# Substitutions in a minibinder against a Nocardiaceae HEPN domain protein

The target is a SAV-6107-like HEPN domain-containing protein from Nocardiaceae, or possibly one domain of it: MTMTKTFDVGVRSPVSRQAQVLLGRADALLSESIGERDAGDRFLGSYVAALKGAAAVLASLPNSIGSRPRSRNAWVLMAKAAPDLAIWSEYFSSFSATRAAVEAGASSAVGDVDADDFYRHVSRFLNAVEDRLGGQSRFQPVDPMAAPLSA

The starting binder has 68 residues and two helices: SNLSIEERIEEILREIERQIRIAIERLLAAIIRLRATKDPEERRRLYREIRIARAIQKILYRMYEALR

A model of the two together, with the target as the first chain:
Amino acid sequence: MTMTKTFDVGVRSPVSRQAQVLLGRADALLSESIGERDAGDRFLGSYVAALKGAAAVLASLPNSIGSRPRSRNAWVLMAKAAPDLAIWSEYFSSFSATRAAVEAGASSAVGDVDADDFYRHVSRFLNAVEDRLGGQSRFQPVDPMAAPLSA
Amino acid sequence: SNLSIEERIEEILREIERQIRIAIERLLAAIIRLRATKDPEERRRLYREIRIARAIQKILYRMYEALR
């Protein structure tokens, strides 16, 4: 009977699982955003995907952001929590005025070339987030359907 | 004839590089098609294709870096 424990704490950590879910959502949003014909919509969709990537980073760390007073700037929070990603925080922060202009309807604030370049930067950022998350479990082939430690 | 282990690894790395280029070309083609079509069913198929191509590209890059 004691051999029927159904999960390992490390593998089923809610923080690690939540971070993986958020990263998966970020990946999906990015793939959808590149299909928008309007450059402003592509930029905004890519920006939201990047925000989900930052959320994944924060969810992967102790004392996740849900338990403390919020900065309204995800990039500041990410830079504080993960200094190795500070260059990405600086990069995304530099688009604050652009994002506000596009949200206000200034369709010329982002051109096609800039929107596609931003998409590529977000893609590289999400790869860096994935490496950060996966580097801790990279050598453990995970098969959640393989038999839990049940008899 | 007698390729060293290092020469064998180099052949594998060149094949991975070739596969990365193919994955990139497929990704770009899917993006171009996605922006050209208004058919909702084709758009859903292309979303999935883009996600798969990006996942394949990530895997190939990691294999390359692990062997280099």

The site on the target is mostly helical. One stretch runs from G24 to R37, with small residues such as A28 and S31 among acidic D27 and E32 and nonpolar I34. Another runs from D116 past Y119 and N127 to E130 and D131. R42 and the loop residues P148 and L149 also take part. All structures and binding outcomes here are computed, not measured. Each variant is made from the working design, the best so far, and compared with it.

1. What is the predicted effect of A30P with E65D on binding? None. Proline tends to disrupt a helix, here the binder's first, while aspartate shortens an acidic side chain on the second. Neither design has a reliable placement on the target, so contacts cannot explain the tie, and the starting sequence stays.

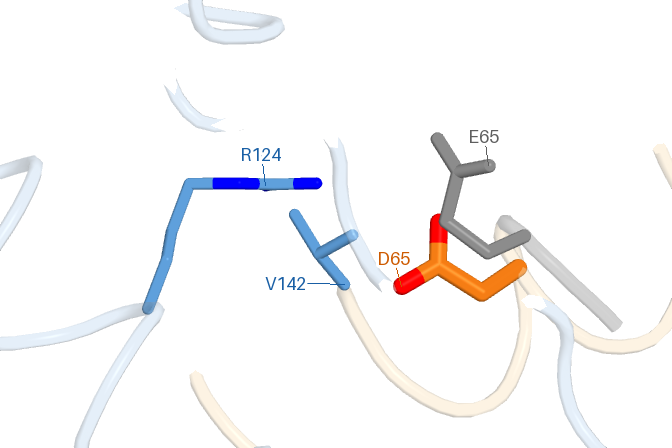
Binder substitution E65D is shown with the old side chain gray, the new one orange, and target R124 and V142 blue. Here and below, any dashes link polar atoms that lie close in one sampled model; the text counts only contacts that most of the models share.

2. If Y47D and A66T go into the binder, is the modelled complex more or less stable? Less stable. Both put residues less suited to a helix into helix 2, and aspartate replaces an aromatic ring with a negative charge. With no dependable model of the interface, the cause stays open.

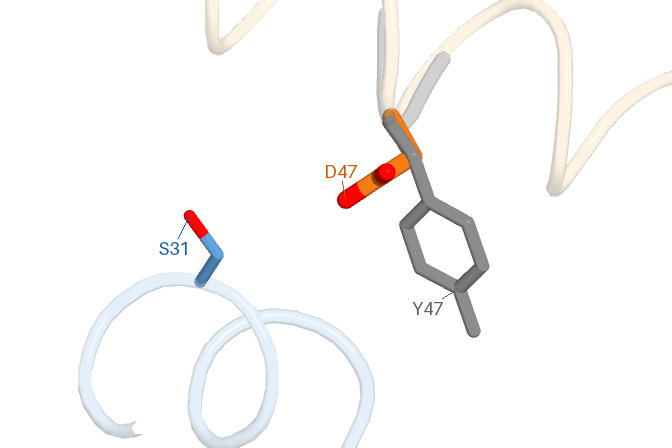
Binder substitution Y47D is shown with target S31.

3. True or false: I50L with A66T is predicted to outperform the working design? False, the two roughly tie. Leucine rearranges a nonpolar side chain on helix 2, and threonine adds a hydroxyl near its end. The binder's placement remains uncertain, and neither substitution is kept.

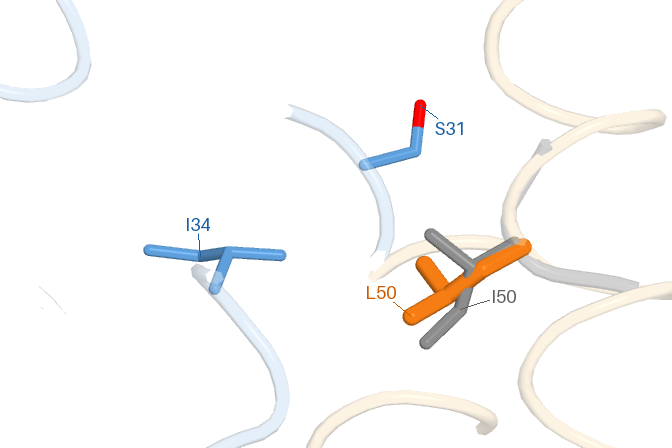
Binder substitution I50L appears with target S31 and I34.

4. What word describes the computed binding consequence of R51E? Decline. The substitution reverses a charge on helix 2. Another acid may be unwelcome at so acidic a site, although neither design docks clearly enough to show this.

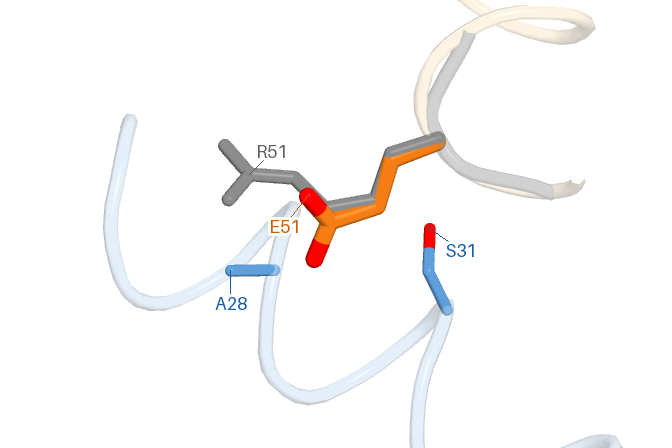
Binder substitution R51E is drawn with target A28 and S31.

5. Do K58E and R62N make the predicted complex more or less stable? Less stable. Helix 2 loses two positive charges and gains a negative one, which again may suit the acidic target poorly. There are no trustworthy contacts to consult, and the two effects cannot be separated.

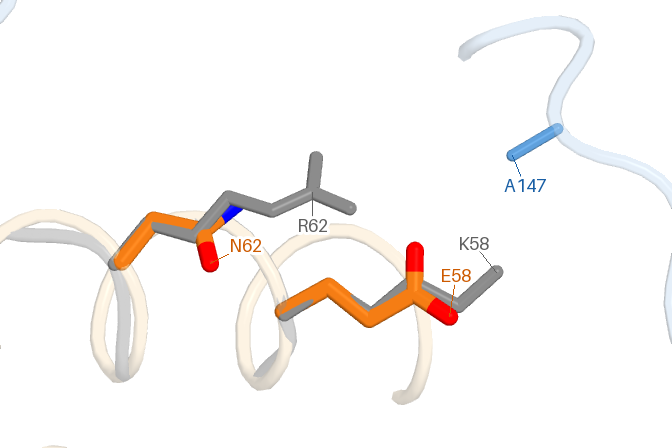
Binder substitutions R62N and K58E are shown with target A147.

6. Is it true that R51A with K58L beats the working design in predicted binding? No, it underperforms. Two basic residues on helix 2 become nonpolar, which suggests that losing positive charge can hurt even when no acid is added. The docking is still unresolved, and the starting sequence remains the working design.

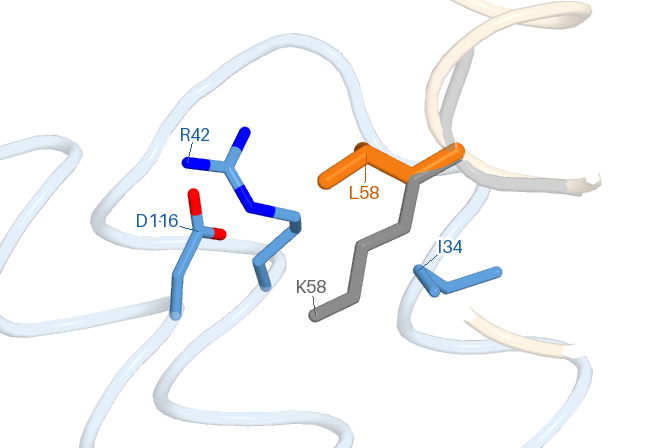
Binder substitution K58L appears with target I34, R42 and D116.

7. What does Y47I do to predicted binding? Improvement, and a large one. With tyrosine the binder has no settled position, whereas with isoleucine it docks clearly, and this helix 2 residue rests against target S31 and E32. A compact nonpolar side chain probably fits against the target helix where the larger ring does not. This variant becomes the working design.

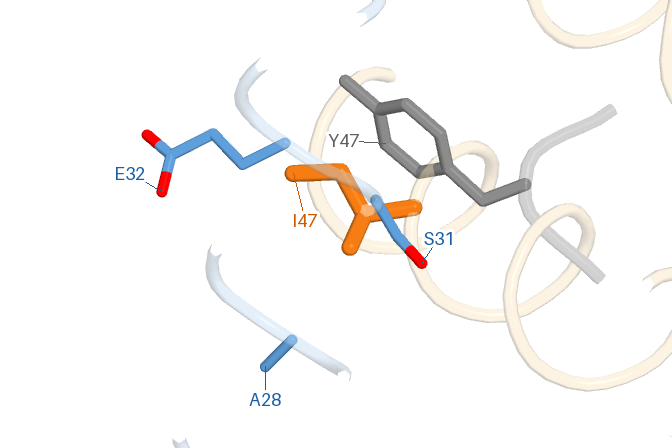
Binder substitution Y47I is drawn with target A28, S31 and E32.

8. With I31L and K38R, is the complex expected to be more or less stable? Much less stable. On helix 1, I31 lies against target I34, while leucine also reaches target D116 and R120. The binder shifts, so that its E17 and I20 meet target L149, but its L34, I47 and I50 lose touch with target G35, E32 and S31, respectively. Binder loop position 38 makes no lasting contact either way, so leucine is the likelier cause, though it is not tested alone.

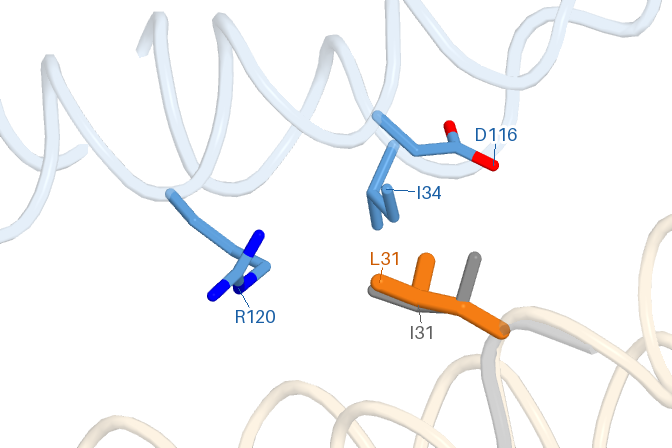
Binder substitution I31L is shown with target I34, D116 and R120.

9. True or false: R51Q is predicted to bind better than the working design? False, it does worse. From helix 2, R51 forms a salt bridge with target D27, hydrogen-bonds to the backbone of G24 and lies along D27, A28 and S31. Glutamine manages only a hydrogen bond to D27 and contact with A28. The binder shifts and gains contacts elsewhere, including a salt bridge from its R43 to target E36, but these apparently cannot replace arginine's charge and reach.

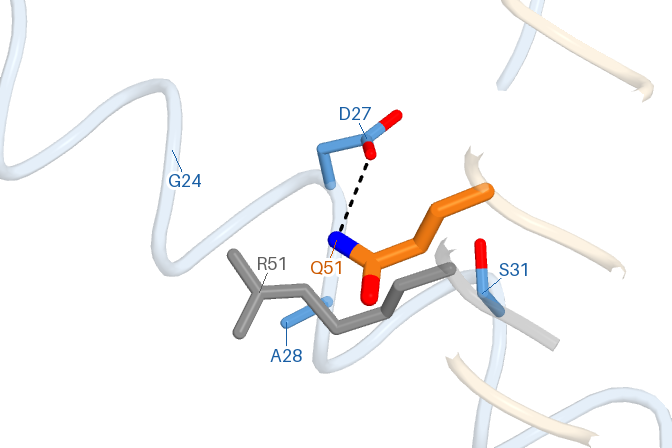
Binder substitution R51Q appears with target G24, D27, A28 and S31.

10. Which word sums up the modelled effect of R51H with R54S on binding? Decline, a steep one. Both helix 2 arginines pair with target D27 in the working design, and R54 also hydrogen-bonds to target S123. The variant has no reliable placement, plausibly because its shorter, largely uncharged side chains leave D27 without a partner.

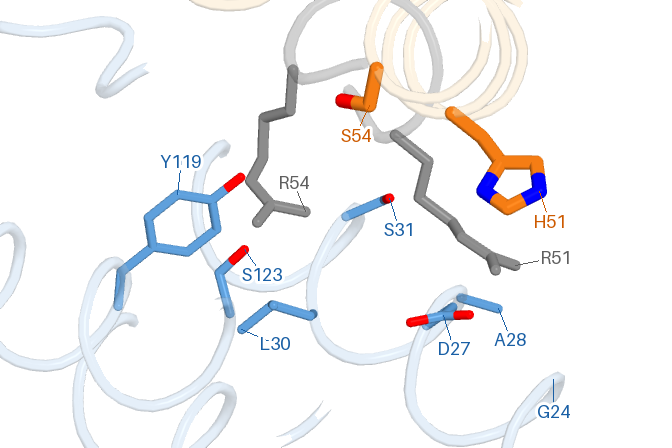
Binder substitutions R51H and R54S are drawn with target residues including G24, D27, S31 and S123.

11. If the binder takes L27I and I47L, is the computed complex more or less stable? Far less stable. Beforehand, L27 on helix 1 only grazes target Y119, and I47 sits against target S31 and E32. Afterward, no clear docking remains. Both substitutions preserve size and nonpolar character, so branching seems to matter, though either position could be responsible.

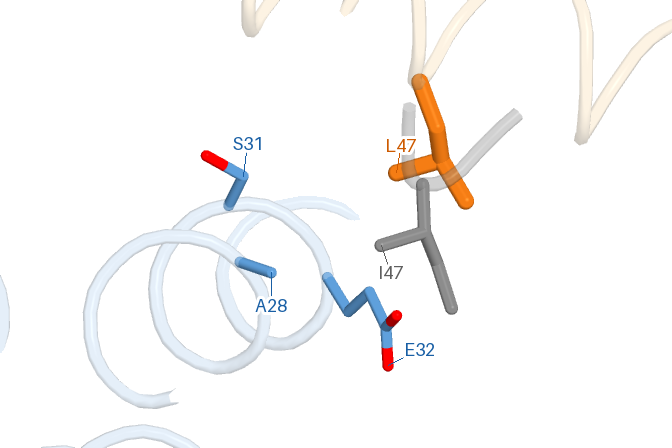
Binder substitution I47L is shown with target A28, S31 and E32.

12. Is it true that R35F outperforms the working design in modelled binding? No, it falls far short. R35 on helix 1 forms a salt bridge with target D116 and makes backbone-mediated hydrogen bonds with target I34 and R37. It also touches target G35 and R42, despite the latter's like charge. Phenylalanine has neither charge nor side-chain hydrogen bond donors, which may be why the binder loses its defined position.

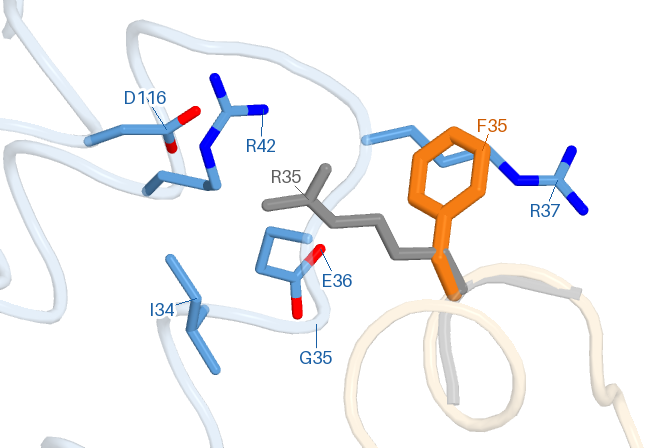
Binder substitution R35F appears with target I34, G35, E36, R37, R42 and D116.

13. How does predicted binding respond to I31W? Decline, by a wide margin. The contact between binder I31 and target I34 gives way to an uncertain interface. Tryptophan may simply be too bulky, and the earlier leucine variant hints that shape also matters at this helix 1 position.

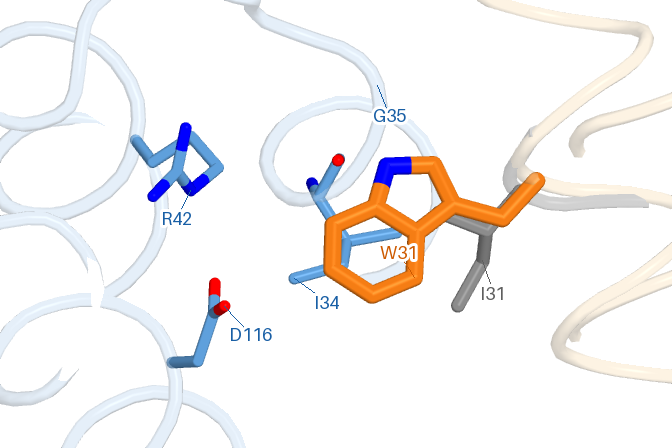
Binder substitution I31W is drawn with target I34, G35, R42 and D116.

14. Do R54W and E65Y leave the modelled complex more or less stable? Much less stable. On helix 2, R54 bonds with target D27 and S123, whereas E65 merely brushes target L149. With both aromatic residues in place, the docking is unresolved. Losing the arginine's polar contacts is the more obvious explanation, but the pair does not prove it.

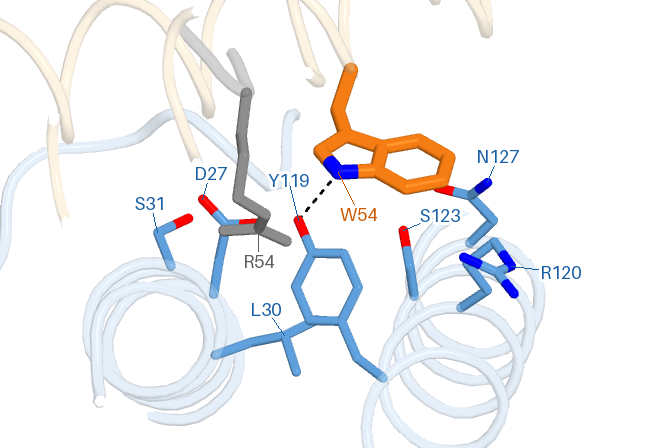
Binder substitution R54W is shown with target residues including D27, S31, Y119 and S123.

15. True or false: K58Y with E65D is expected to bind better than the working design? False, they come out about level. K58 on helix 2 forms salt bridges with target E130 and D131, touches N127 and hydrogen-bonds to its backbone. Tyrosine keeps only the packing against N127, and D65 loses the faint contact with target L149. The lysine's bonds may be dispensable or offset by the ring's packing. The working design is unchanged.

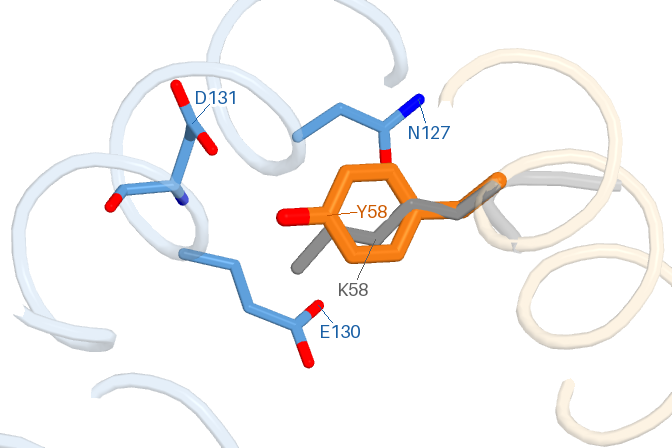
Binder substitution K58Y appears with target N127, E130 and D131.

16. What verdict gives the predicted binding consequence of I47R? Decline, and a severe one. Isoleucine's fit against target S31 and E32 is gone, and the binder has no dependable placement. Although E32 might seem a natural partner for arginine, a long charged side chain appears unsuited to this spot.

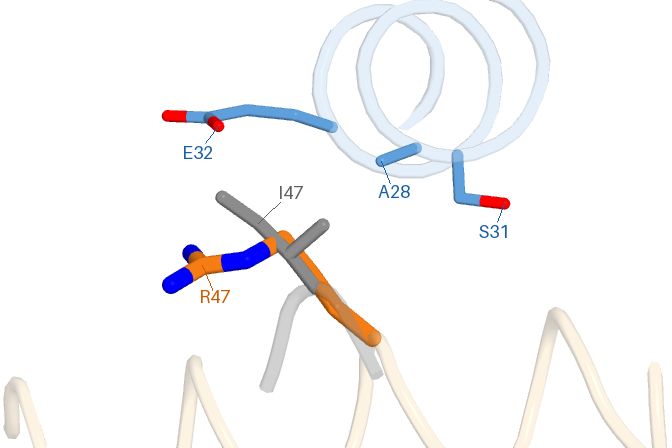
Binder substitution I47R is drawn with target A28, S31 and E32.

17. If L27E and R62A go into the binder, is the predicted complex more or less stable? More stable. Where L27 on helix 1 hardly reaches target Y119, glutamate lies against it and forms a hydrogen bond, a natural pairing of carboxylate and tyrosine. On helix 2, alanine gives up the salt bridge from R62 to target D131. Elsewhere, binder R54 gains a hydrogen bond to target S31 and binder Y61 meets target P148, while binder K58 loses its hydrogen bond to target N127. The Y119 contact may drive the gain, but neither substitution is tested alone. Both enter the working design.

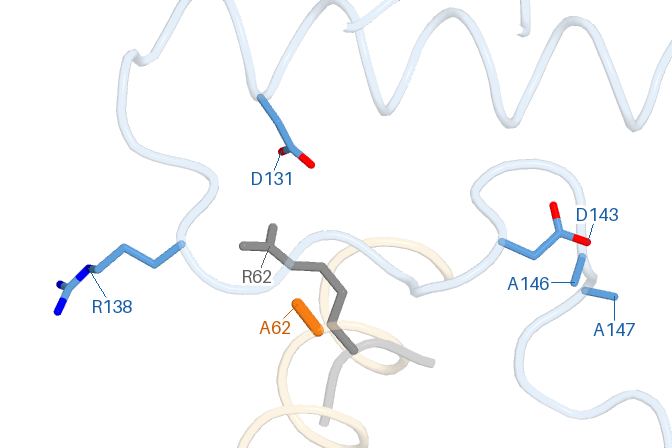
Binder substitution R62A is shown with target D131, R138, D143, A146 and A147.

18. Is it true that I47K surpasses the working design in computed binding? No, it does far worse. Isoleucine's contact with target S31 and E32 again gives way to unresolved docking. As with arginine, the result suggests that a close nonpolar fit matters more here than a charge opposite to that of E32.

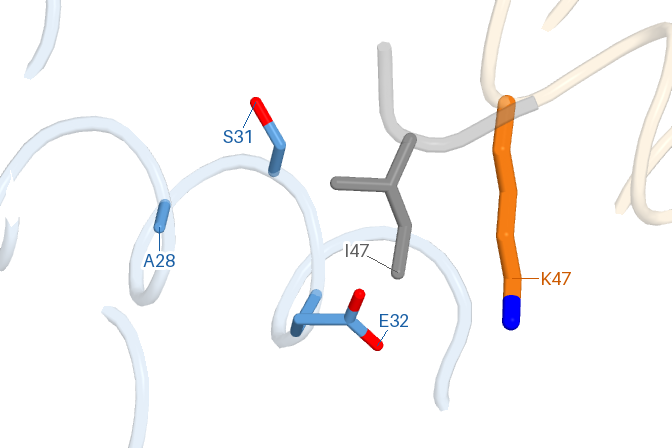
Binder substitution I47K appears with target A28, S31 and E32.

The best design overall carries L27E, Y47I and R62A. It has a confidently modelled interface and is predicted to bind far better than the start: SNLSIEERIEEILREIERQIRIAIERELAAIIRLRATKDPEERRRLIREIRIARAIQKILYAMYEALR

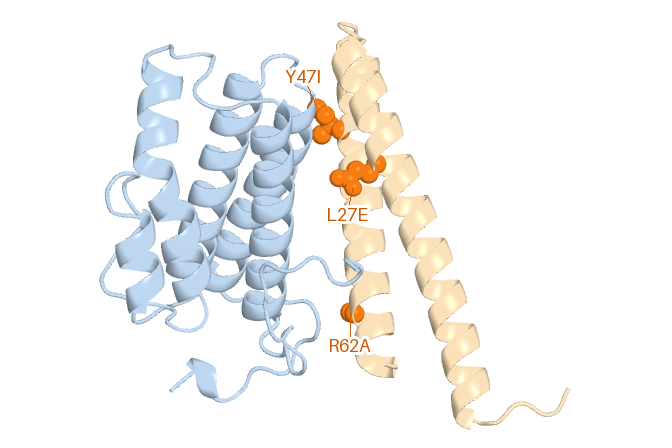
The whole final complex shows the target in pale blue and the binder in pale orange, with the side chains that differ from the start as orange spheres.

What does this target want from a binder? The predictions favor, above all, isoleucine at binder position 47, against target S31 and E32. They also favor arginines at 51 and 54 around target D27, arginine at 35 reaching target D116 and the backbone of I34, and isoleucine at 31 against that same I34. The evidence for R54 comes only from paired substitutions. Glutamate at 27, facing target Y119, is favored together with alanine at 62. Binder L34 and I50 add packing on target G35 and S31, and binder E17, I20, Y61 and Y64 gather around target L149, though none is tested alone. The salt bridges to target E130 and D131 appear less essential.

The predictions disfavor tyrosine or charged residues at binder position 47, tryptophan at 31, phenylalanine at 35, and replacing the arginines that meet target D27. Even exchanges between isoleucine and leucine deserve caution at this interface.